User: The target is an ABM domain-containing protein from Bacillales: MIIIHAFLKVEPIHRNEFLEQAKKVTMPSQEEEGNISYQFFEDPEQPNEFVFIEKWKDQAAITYHEQTSHFKTFVSNVPGLLREPLHVELFEAAARQ

The starting binder is a nanobody: EVQLVESGGGVVQPGGSLRLSCAASGSIRGLIYMYWYRQAAGIERELIATISFLGFTEYVDSVKGRFTISRDNSENTMYLQMNSLRAEDTGLYYCAADSNPDEDNPDYWGQGTLVTVSS

This is the structural model for those sequences.
Amino acid sequence: MIIIHAFLKVEPIHRNEFLEQAKKVTMPSQEEEGNISYQFFEDPEQPNEFVFIEKWKDQAAITYHEQTSHFKTFVSNVPGLLREPLHVELFEAAARQ
Amino acid sequence: EVQLVESGGGVVQPGGSLRLSCAASGSIRGLIYMYWYRQAAGIERELIATISFLGFTEYVDSVKGRFTISRDNSENTMYLQMNSLRAEDTGLYYCAADSNPDEDNPDYWGQGTLVTVSS
Repeated sequence: MIIIHAFLKVEPIHRNEFLEQAKKVTMPSQEEEGNISYQFFEDPEQPNEFVFIEKWKDQAAITYHEQTSHFKTFVSNVPGLLREPLHVELFEAAARQ
Repeated sequence: EVQLVESGGGVVQPGGSLRLSCAASGSIRGLIYMYWYRQAAGIERELIATISFLGFTEYVDSVKGRFTISRDNSENTMYLQMNSLRAEDTGLYYCAADSNPDEDNPDYWGQGTLVTVSS
């Protein structure tokens, strides 16, 4: 199992467009066979700072995800909405027994 | 438009190490895949390492365990750490990138940086 944390600091003027793009990528990503979970959250103390928390079966599932139209649309549209480049953390993990 | 500039090539002894850098400038949004290629004299350019937007890597067998590709999206820079260098690693090393991940056809290419491994 692979866990992804993608951190996004959104320009306040772009908040509504960001939320539209985040919603557009979420459901199709959840429908991918290799996806275990896919959600995004906002920091209640830091407005417009978001994290995507994603769980994937393996690297092949993520390689497939990066080639989907919903992923390509997100990567094309969202970086221009951010105050700084997005930050990604990757973890190889096993669920606690 | 994206411009890619390689650096870090040079002359090194067998068993030595080098670190190559690829600095990307211009409009780099949507670059999904970044690549290192190498070209030895008289041979077609070969793909040796790939890194995805999310940081997943692939290598050809001849460099696995010796070369490490990495990517810093905040600095718009990709790296190739080359360890345990061999004479057959000599060649011109190219950075390449895709906004549309099609492994047959990188959208952007650098000019290349020369690596010479000689005893």

Where do they meet?

Expert: The nanobody covers a largely helical site, including the target's polar Glu66, Gln67 and Lys72 and nonpolar Ile62, Phe71 and Val75, with Leu86 and Val88 nearby. Numbering is sequential along each chain, not by an antibody scheme. All structures and outcomes here are computed predictions, untested by experiment. Each mutant is compared with the parent sequence, the best binder so far.

User: In the binder's CDR2, Phe53 rests against target Phe71, Val75 and Leu86, and its backbone hydrogen-bonds to Glu66. What does phenylalanine 53 to methionine do?

Expert: Predicted binding is reduced, and no reliable pose emerges. A flexible chain may fill this patch less well than a ring.

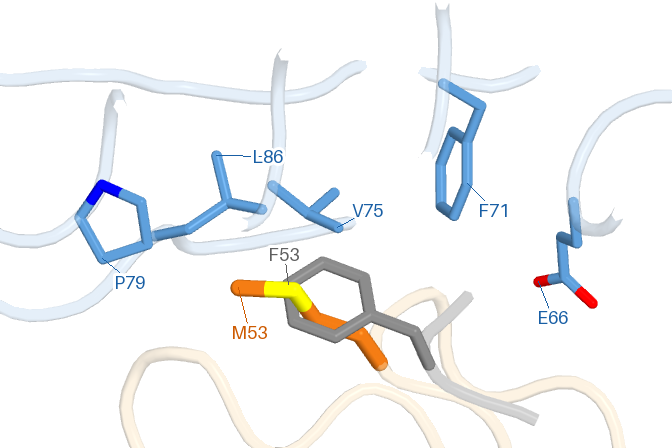
Phenylalanine 53 to methionine near target Phe71, Val75 and Leu86, with the old side chain gray, the new orange and target residues blue. The close-ups each come from a single predicted structure, whose polar contacts are dashed; some don't hold up in repeat predictions, and the text doesn't count them.

User: What about leucine 54 to histidine with phenylalanine 56 to aspartate? Leu54 touches target Glu66, Phe71 and Val88, with a backbone bond to Glu66, while Phe56 covers Ile2, Gln59, Ile62 and Leu90.

Expert: Computed binding goes down sharply, leaving the binder's placement uncertain. Lost hydrophobic contact is a likely cause, though neither replacement can be blamed alone.

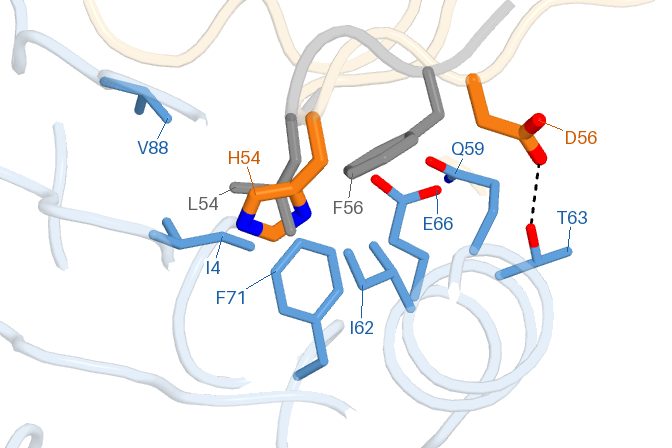
Leucine 54 to histidine and phenylalanine 56 to aspartate, near target Ile62, Glu66 and Phe71.

User: Arg29 in CDR1 grazes target Pro79 and Gly80, and Pro101 in CDR3 leans on Gln67. How does arginine 29 to serine with proline 101 to glycine fare?

Expert: The pair is predicted to boost binding and enters the parent sequence. Ser29 brushes target Ser76 and Gly101 has no lasting contact, but binder Tyr33 and the Asn100 backbone gain hydrogen bonds to target Gln67. Glycine may let CDR3 settle differently, although the two effects are not separated.

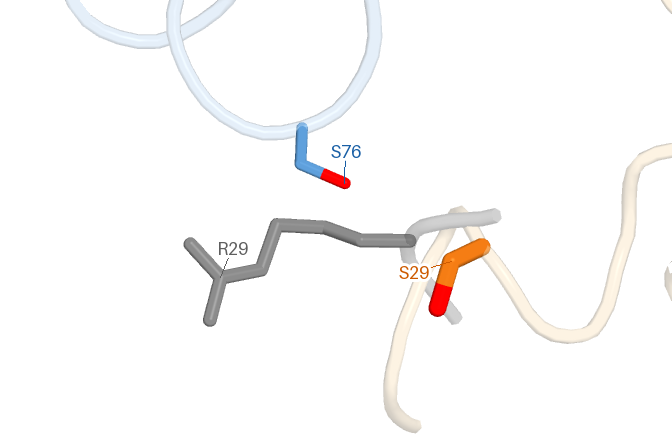
Arginine 29 to serine near target Ser76, with the old binder laid onto the new pose.

User: And leucine 54 to glutamine, where leucine meets target Glu66, Phe71 and Val88?

Expert: Predicted binding is greatly reduced, with no dependable pose. A polar amide probably suits Phe71 and Val88 poorly.

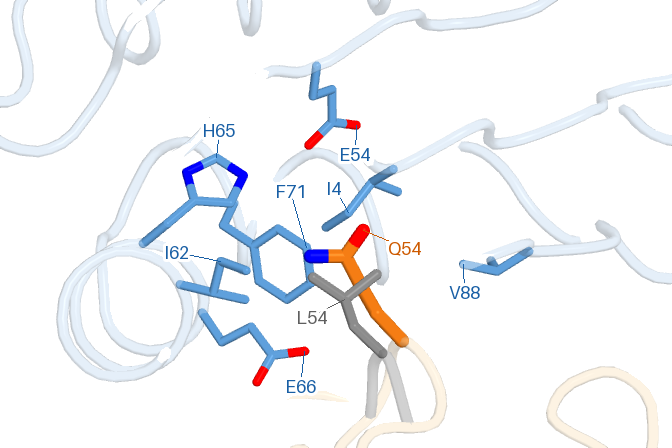
Leucine 54 to glutamine beside target Glu66, Phe71 and Val88.

User: What happens with phenylalanine 53 to aspartate, removing the ring from target Phe71, Val75 and Leu86?

Expert: Computed binding drops steeply, and no convincing complex forms. Burying a charge in that nonpolar patch is presumably costly.

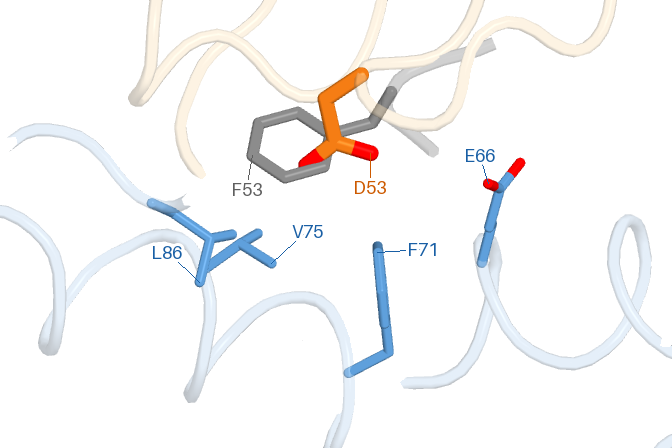
Phenylalanine 53 to aspartate beside target Phe71, Val75 and Leu86.

User: Binder Tyr33 hydrogen-bonds to target Gln67 and the Thr63 backbone, and binder Asn100 to Gln67 and Lys72. What of tyrosine 33 to asparagine with asparagine 100 to arginine?

Expert: Together they are predicted to diminish binding. Asn33 only skims target Gln67, and Arg100 hardly meets Lys72. Losing the ring and bringing positive charges together could each contribute.

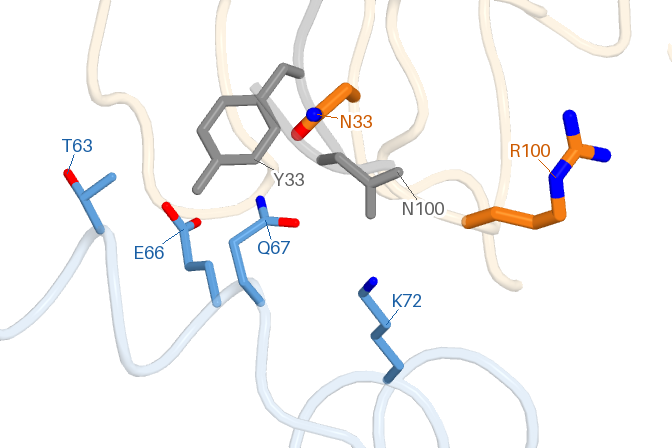
Tyrosine 33 to asparagine and asparagine 100 to arginine, near target Gln67 and Lys72.

User: How about phenylalanine 56 to isoleucine? That ring lies on target Ile2, Gln59, Ile62 and Leu90.

Expert: Predicted binding is improved, and this mutant becomes the parent sequence. Ile56 keeps target Gln59 and Ile62, and binder Leu54 now reaches Ile62 too. Hydrogen bonds from binder Tyr33 to Thr63, Ser99 to Lys72 and Asn100 to Gln67 disappear, so perhaps a snugger CDR2 fit outweighs them.

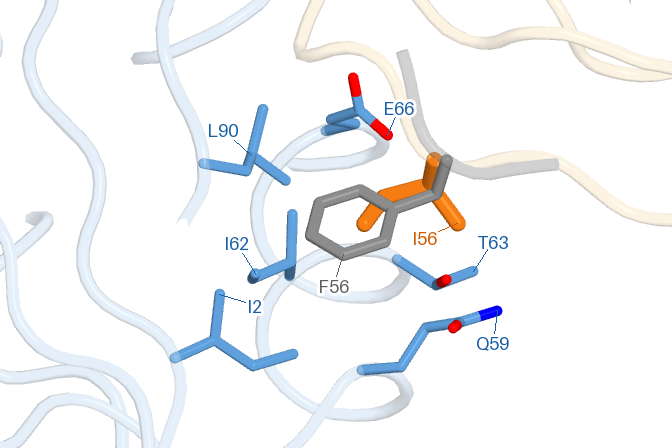
Phenylalanine 56 to isoleucine near target Gln59, Ile62 and Leu90.

User: Ile32 in CDR1 sits against target Phe71. What does isoleucine 32 to glutamate do?

Expert: Computed binding goes down. Glu32 merely grazes target Val75, suggesting that a carboxylate cannot stand in for the nonpolar contact.

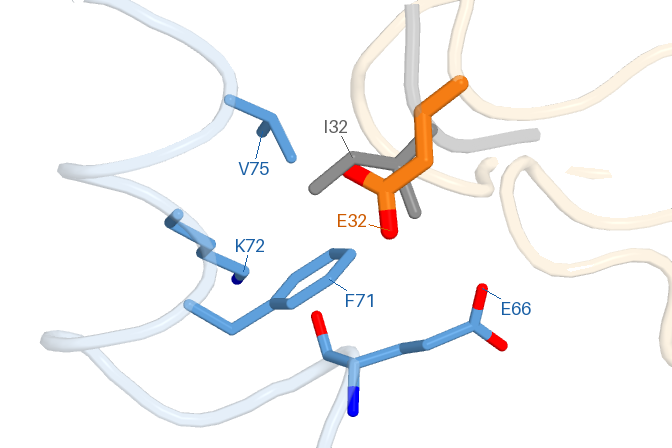
Isoleucine 32 to glutamate near target Phe71 and Val75.

User: And tyrosine 33 to phenylalanine? The tyrosine both rests on target Gln67 and hydrogen-bonds to it.

Expert: Computed binding goes up, so the parent sequence takes this replacement. Phe33 lies across target Thr63, Glu66 and Gln67, while binder Ser99 hydrogen-bonds to Lys72 and binder Asn100 to both Gln67 and Lys72. Without its hydroxyl, the ring may seat better and let CDR3 close in.

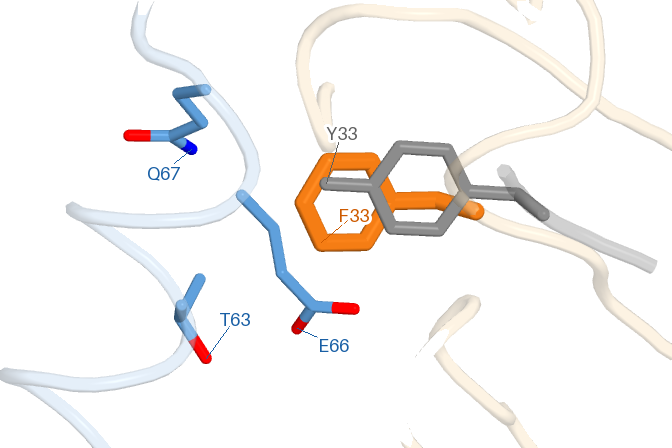
Tyrosine 33 to phenylalanine beside target Thr63, Glu66 and Gln67.

User: Given those bonds to target Gln67 and Lys72, what about asparagine 100 to aspartate?

Expert: Predicted binding is essentially unchanged, and Asn100 stays. Asp100 keeps the backbone bond and forms a salt bridge with target Lys72, whose benefit may be offset by the cost of shedding water.

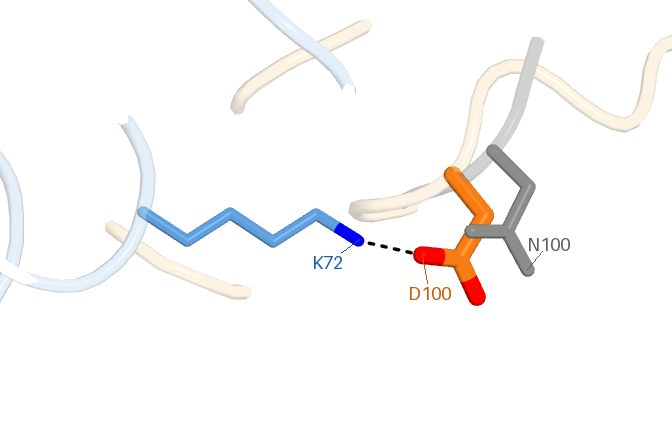
Asparagine 100 to aspartate beside target Lys72.

User: Binder Ile32 now contacts target Glu66 and Phe71, and binder Thr57 brushes Gln59. How does isoleucine 32 to tyrosine with threonine 57 to serine fare?

Expert: Predicted binding is much reduced. Tyr32 touches target Lys72 and Val75 and hydrogen-bonds to Ser76 and the Lys72 backbone, while Ser57 still brushes Gln59. Binder Asn100 loses its Lys72 bond and position 32 leaves Phe71, but the contacts do not fully explain so large a drop.

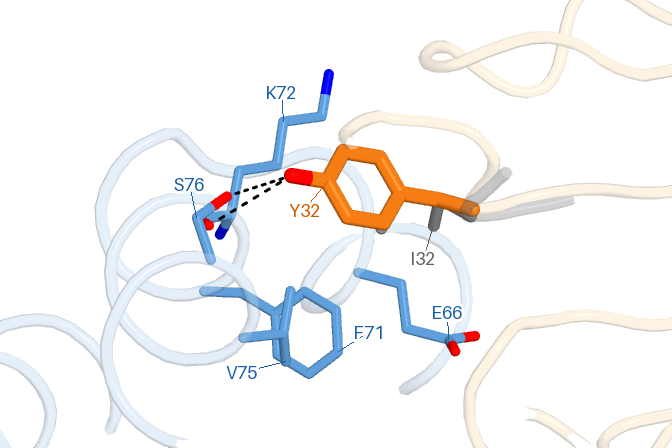
Isoleucine 32 to tyrosine near target Phe71, Lys72, Val75 and Ser76.

User: What of phenylalanine 53 to tyrosine, adding a hydroxyl to the ring on target Phe71, Val75 and Leu86?

Expert: Computed binding holds about level, and the parent sequence keeps Phe53. Tyr53 loses target Leu86 but retains Phe71, Val75 and the Glu66 bond, so the ring seems to be what matters.

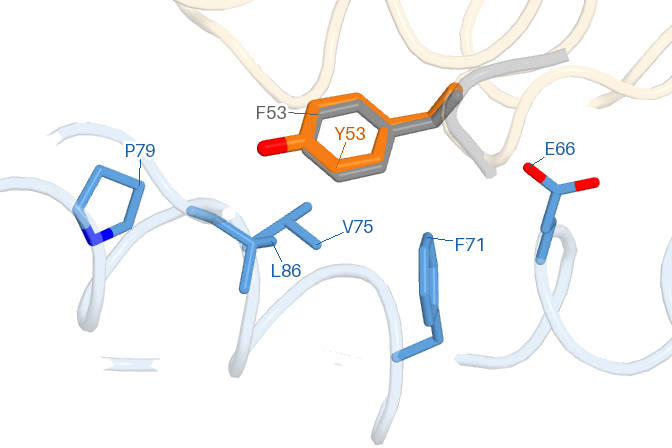
Phenylalanine 53 to tyrosine near target Phe71, Val75 and Leu86.

User: Binder Phe33 spans target Thr63, Glu66 and Gln67. What does phenylalanine 33 to histidine do?

Expert: It is predicted to diminish binding severely. His33 scarcely reaches target Glu66, binder Ile32 loses that residue, and the backbone bonds from binder Ser99 and Asn100 vanish. A smaller, more polar ring may fail to support its neighbours.

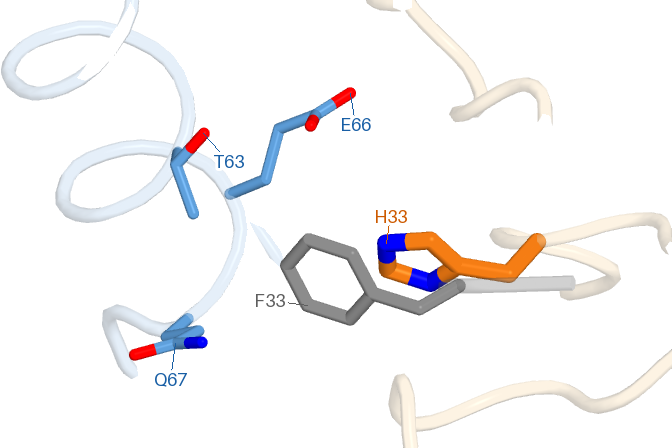
Phenylalanine 33 to histidine beside target Thr63, Glu66 and Gln67.

User: And phenylalanine 53 to asparagine, at the contact with target Phe71, Val75 and Leu86?

Expert: Computed binding falls a long way, with no trustworthy pose. A small amide probably cannot cover that hydrophobic surface.

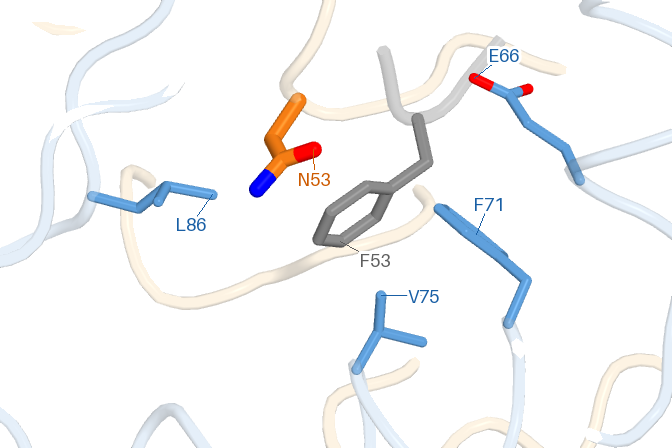
Phenylalanine 53 to asparagine near target Phe71, Val75 and Leu86.

User: In CDR2, Ser52 hydrogen-bonds to target Glu66 and Thr57 skims Gln59. What about serine 52 to methionine with threonine 57 to asparagine?

Expert: Predicted binding is reduced. Met52 presses on target Thr63 and Glu66 without the hydrogen bond, Asn57 makes no stable contact, and binder Phe53 slips off Leu86. The missing serine hydroxyl is plausibly responsible, but this mutant does not isolate it.

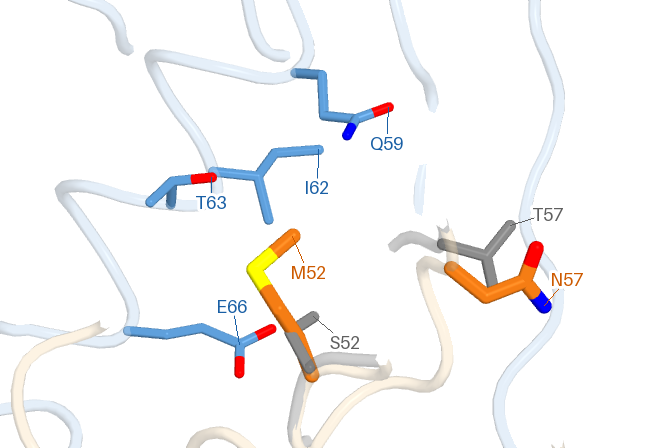
Serine 52 to methionine and threonine 57 to asparagine, near target Gln59, Thr63 and Glu66.

User: How about serine 52 to histidine with serine 99 to glutamine? Ser52 bonds to target Glu66, and the Ser99 backbone to Lys72.

Expert: This pair is predicted to diminish binding greatly, and the pose is unresolved. Histidine might crowd target Glu66, though either replacement could be responsible.

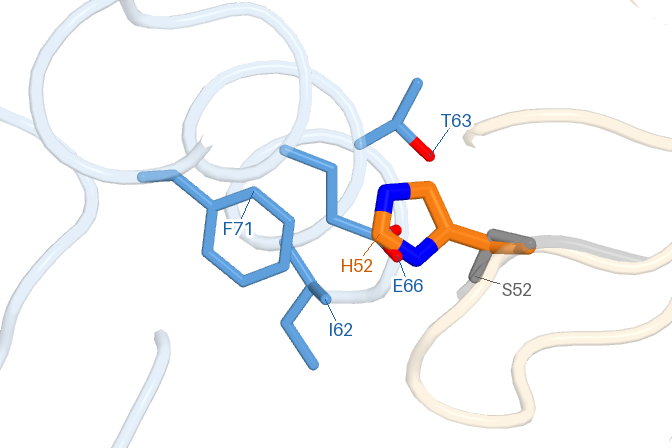
Serine 52 to histidine near target Thr63 and Glu66, with the mutant laid onto the earlier design's pose.

User: What does phenylalanine 53 to glutamate do where the ring meets target Phe71, Val75 and Leu86?

Expert: Computed binding goes down heavily. Glu53 keeps only target Phe71 and the backbone bond to Glu66. Binder Ile32 picks up Lys72, but binder Phe33 loses Glu66 and Asn100 loses its hydrogen bonds. A charge here appears to unsettle the wider interface.

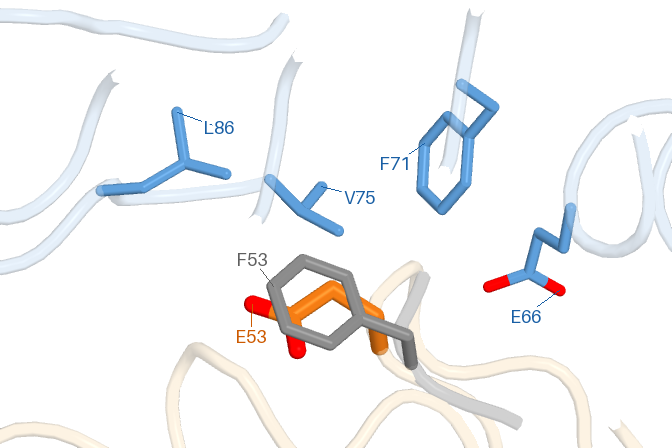
Phenylalanine 53 to glutamate near target Glu66, Phe71 and Val75.

User: Binder Leu54 nestles among target Ile62, Glu66, Phe71 and Val88. What about leucine 54 to arginine?

Expert: Predicted binding is reduced. Arg54 forms salt bridges with the target's Glu54 and Glu66 and touches Ile4 and Phe71, but gives up Ile62 and Val88. Binder Ile32 shifts from Phe71 to Lys72, and binder Phe53 loses Leu86. The charge pairs seem not to repay the disturbed packing.

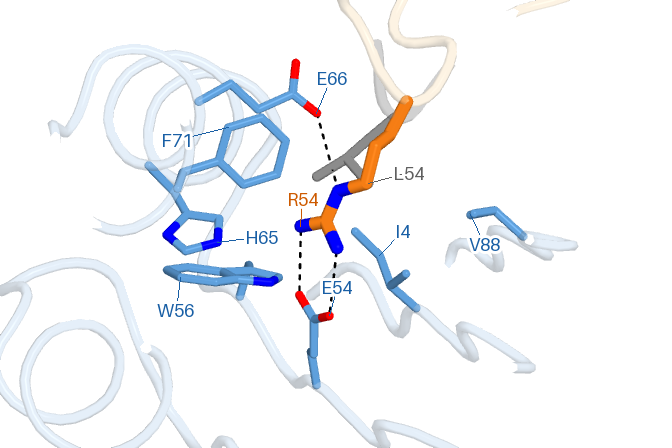
Leucine 54 to arginine near target Ile4, Glu54, Glu66 and Phe71.

User: Which design comes out best overall?

Expert: The best design is: EVQLVESGGGVVQPGGSLRLSCAASGSISGLIFMYWYRQAAGIERELIATISFLGITEYVDSVKGRFTISRDNSENTMYLQMNSLRAEDTGLYYCAADSNGDEDNPDYWGQGTLVTVSS

It carries arginine 29 to serine, tyrosine 33 to phenylalanine, phenylalanine 56 to isoleucine and proline 101 to glycine. Predicted binding is greatly improved over the start, and the interface is modelled with confidence.

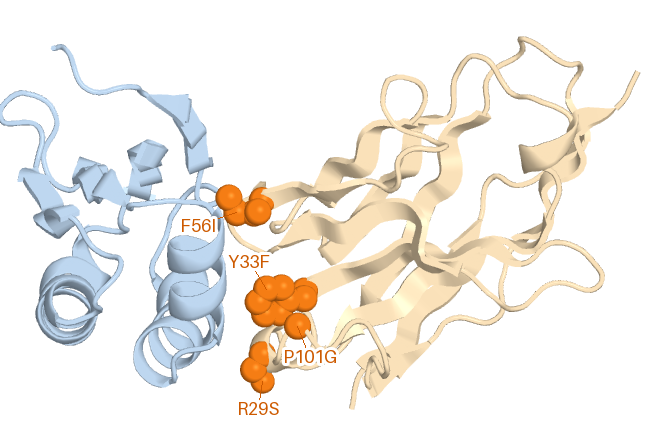
The whole final complex, with the target pale blue, the binder pale orange and side chains that differ from the start as orange spheres.

User: What does this target want from a binder?

Expert: The predictions favor a hydrophobic CDR2 anchored to target Glu66 by hydrogen bonds from Ser52 and the backbone of positions 53 and 54. Binder position 53 does best with phenylalanine or tyrosine over target Phe71 and Val75, position 54 with leucine against Ile62, Phe71 and Val88, and position 56 with isoleucine beside Gln59 and Ile62.

In CDR1, they favor isoleucine at 32 against target Phe71 and phenylalanine at 33 across Thr63, Glu66 and Gln67. CDR3 adds hydrogen bonds to target Gln67 and Lys72, with asparagine or aspartate at 100, possibly helped by glycine at 101.

They disfavor charged or strongly polar side chains at binder positions 32, 53 and 54, losing the ring at 53, and histidine at 33. Extra bulk at 32 or 52 is also suspect, though seen only in paired replacements. New salt bridges bring no predicted gain in these mutants, so preserving the nonpolar fit comes first.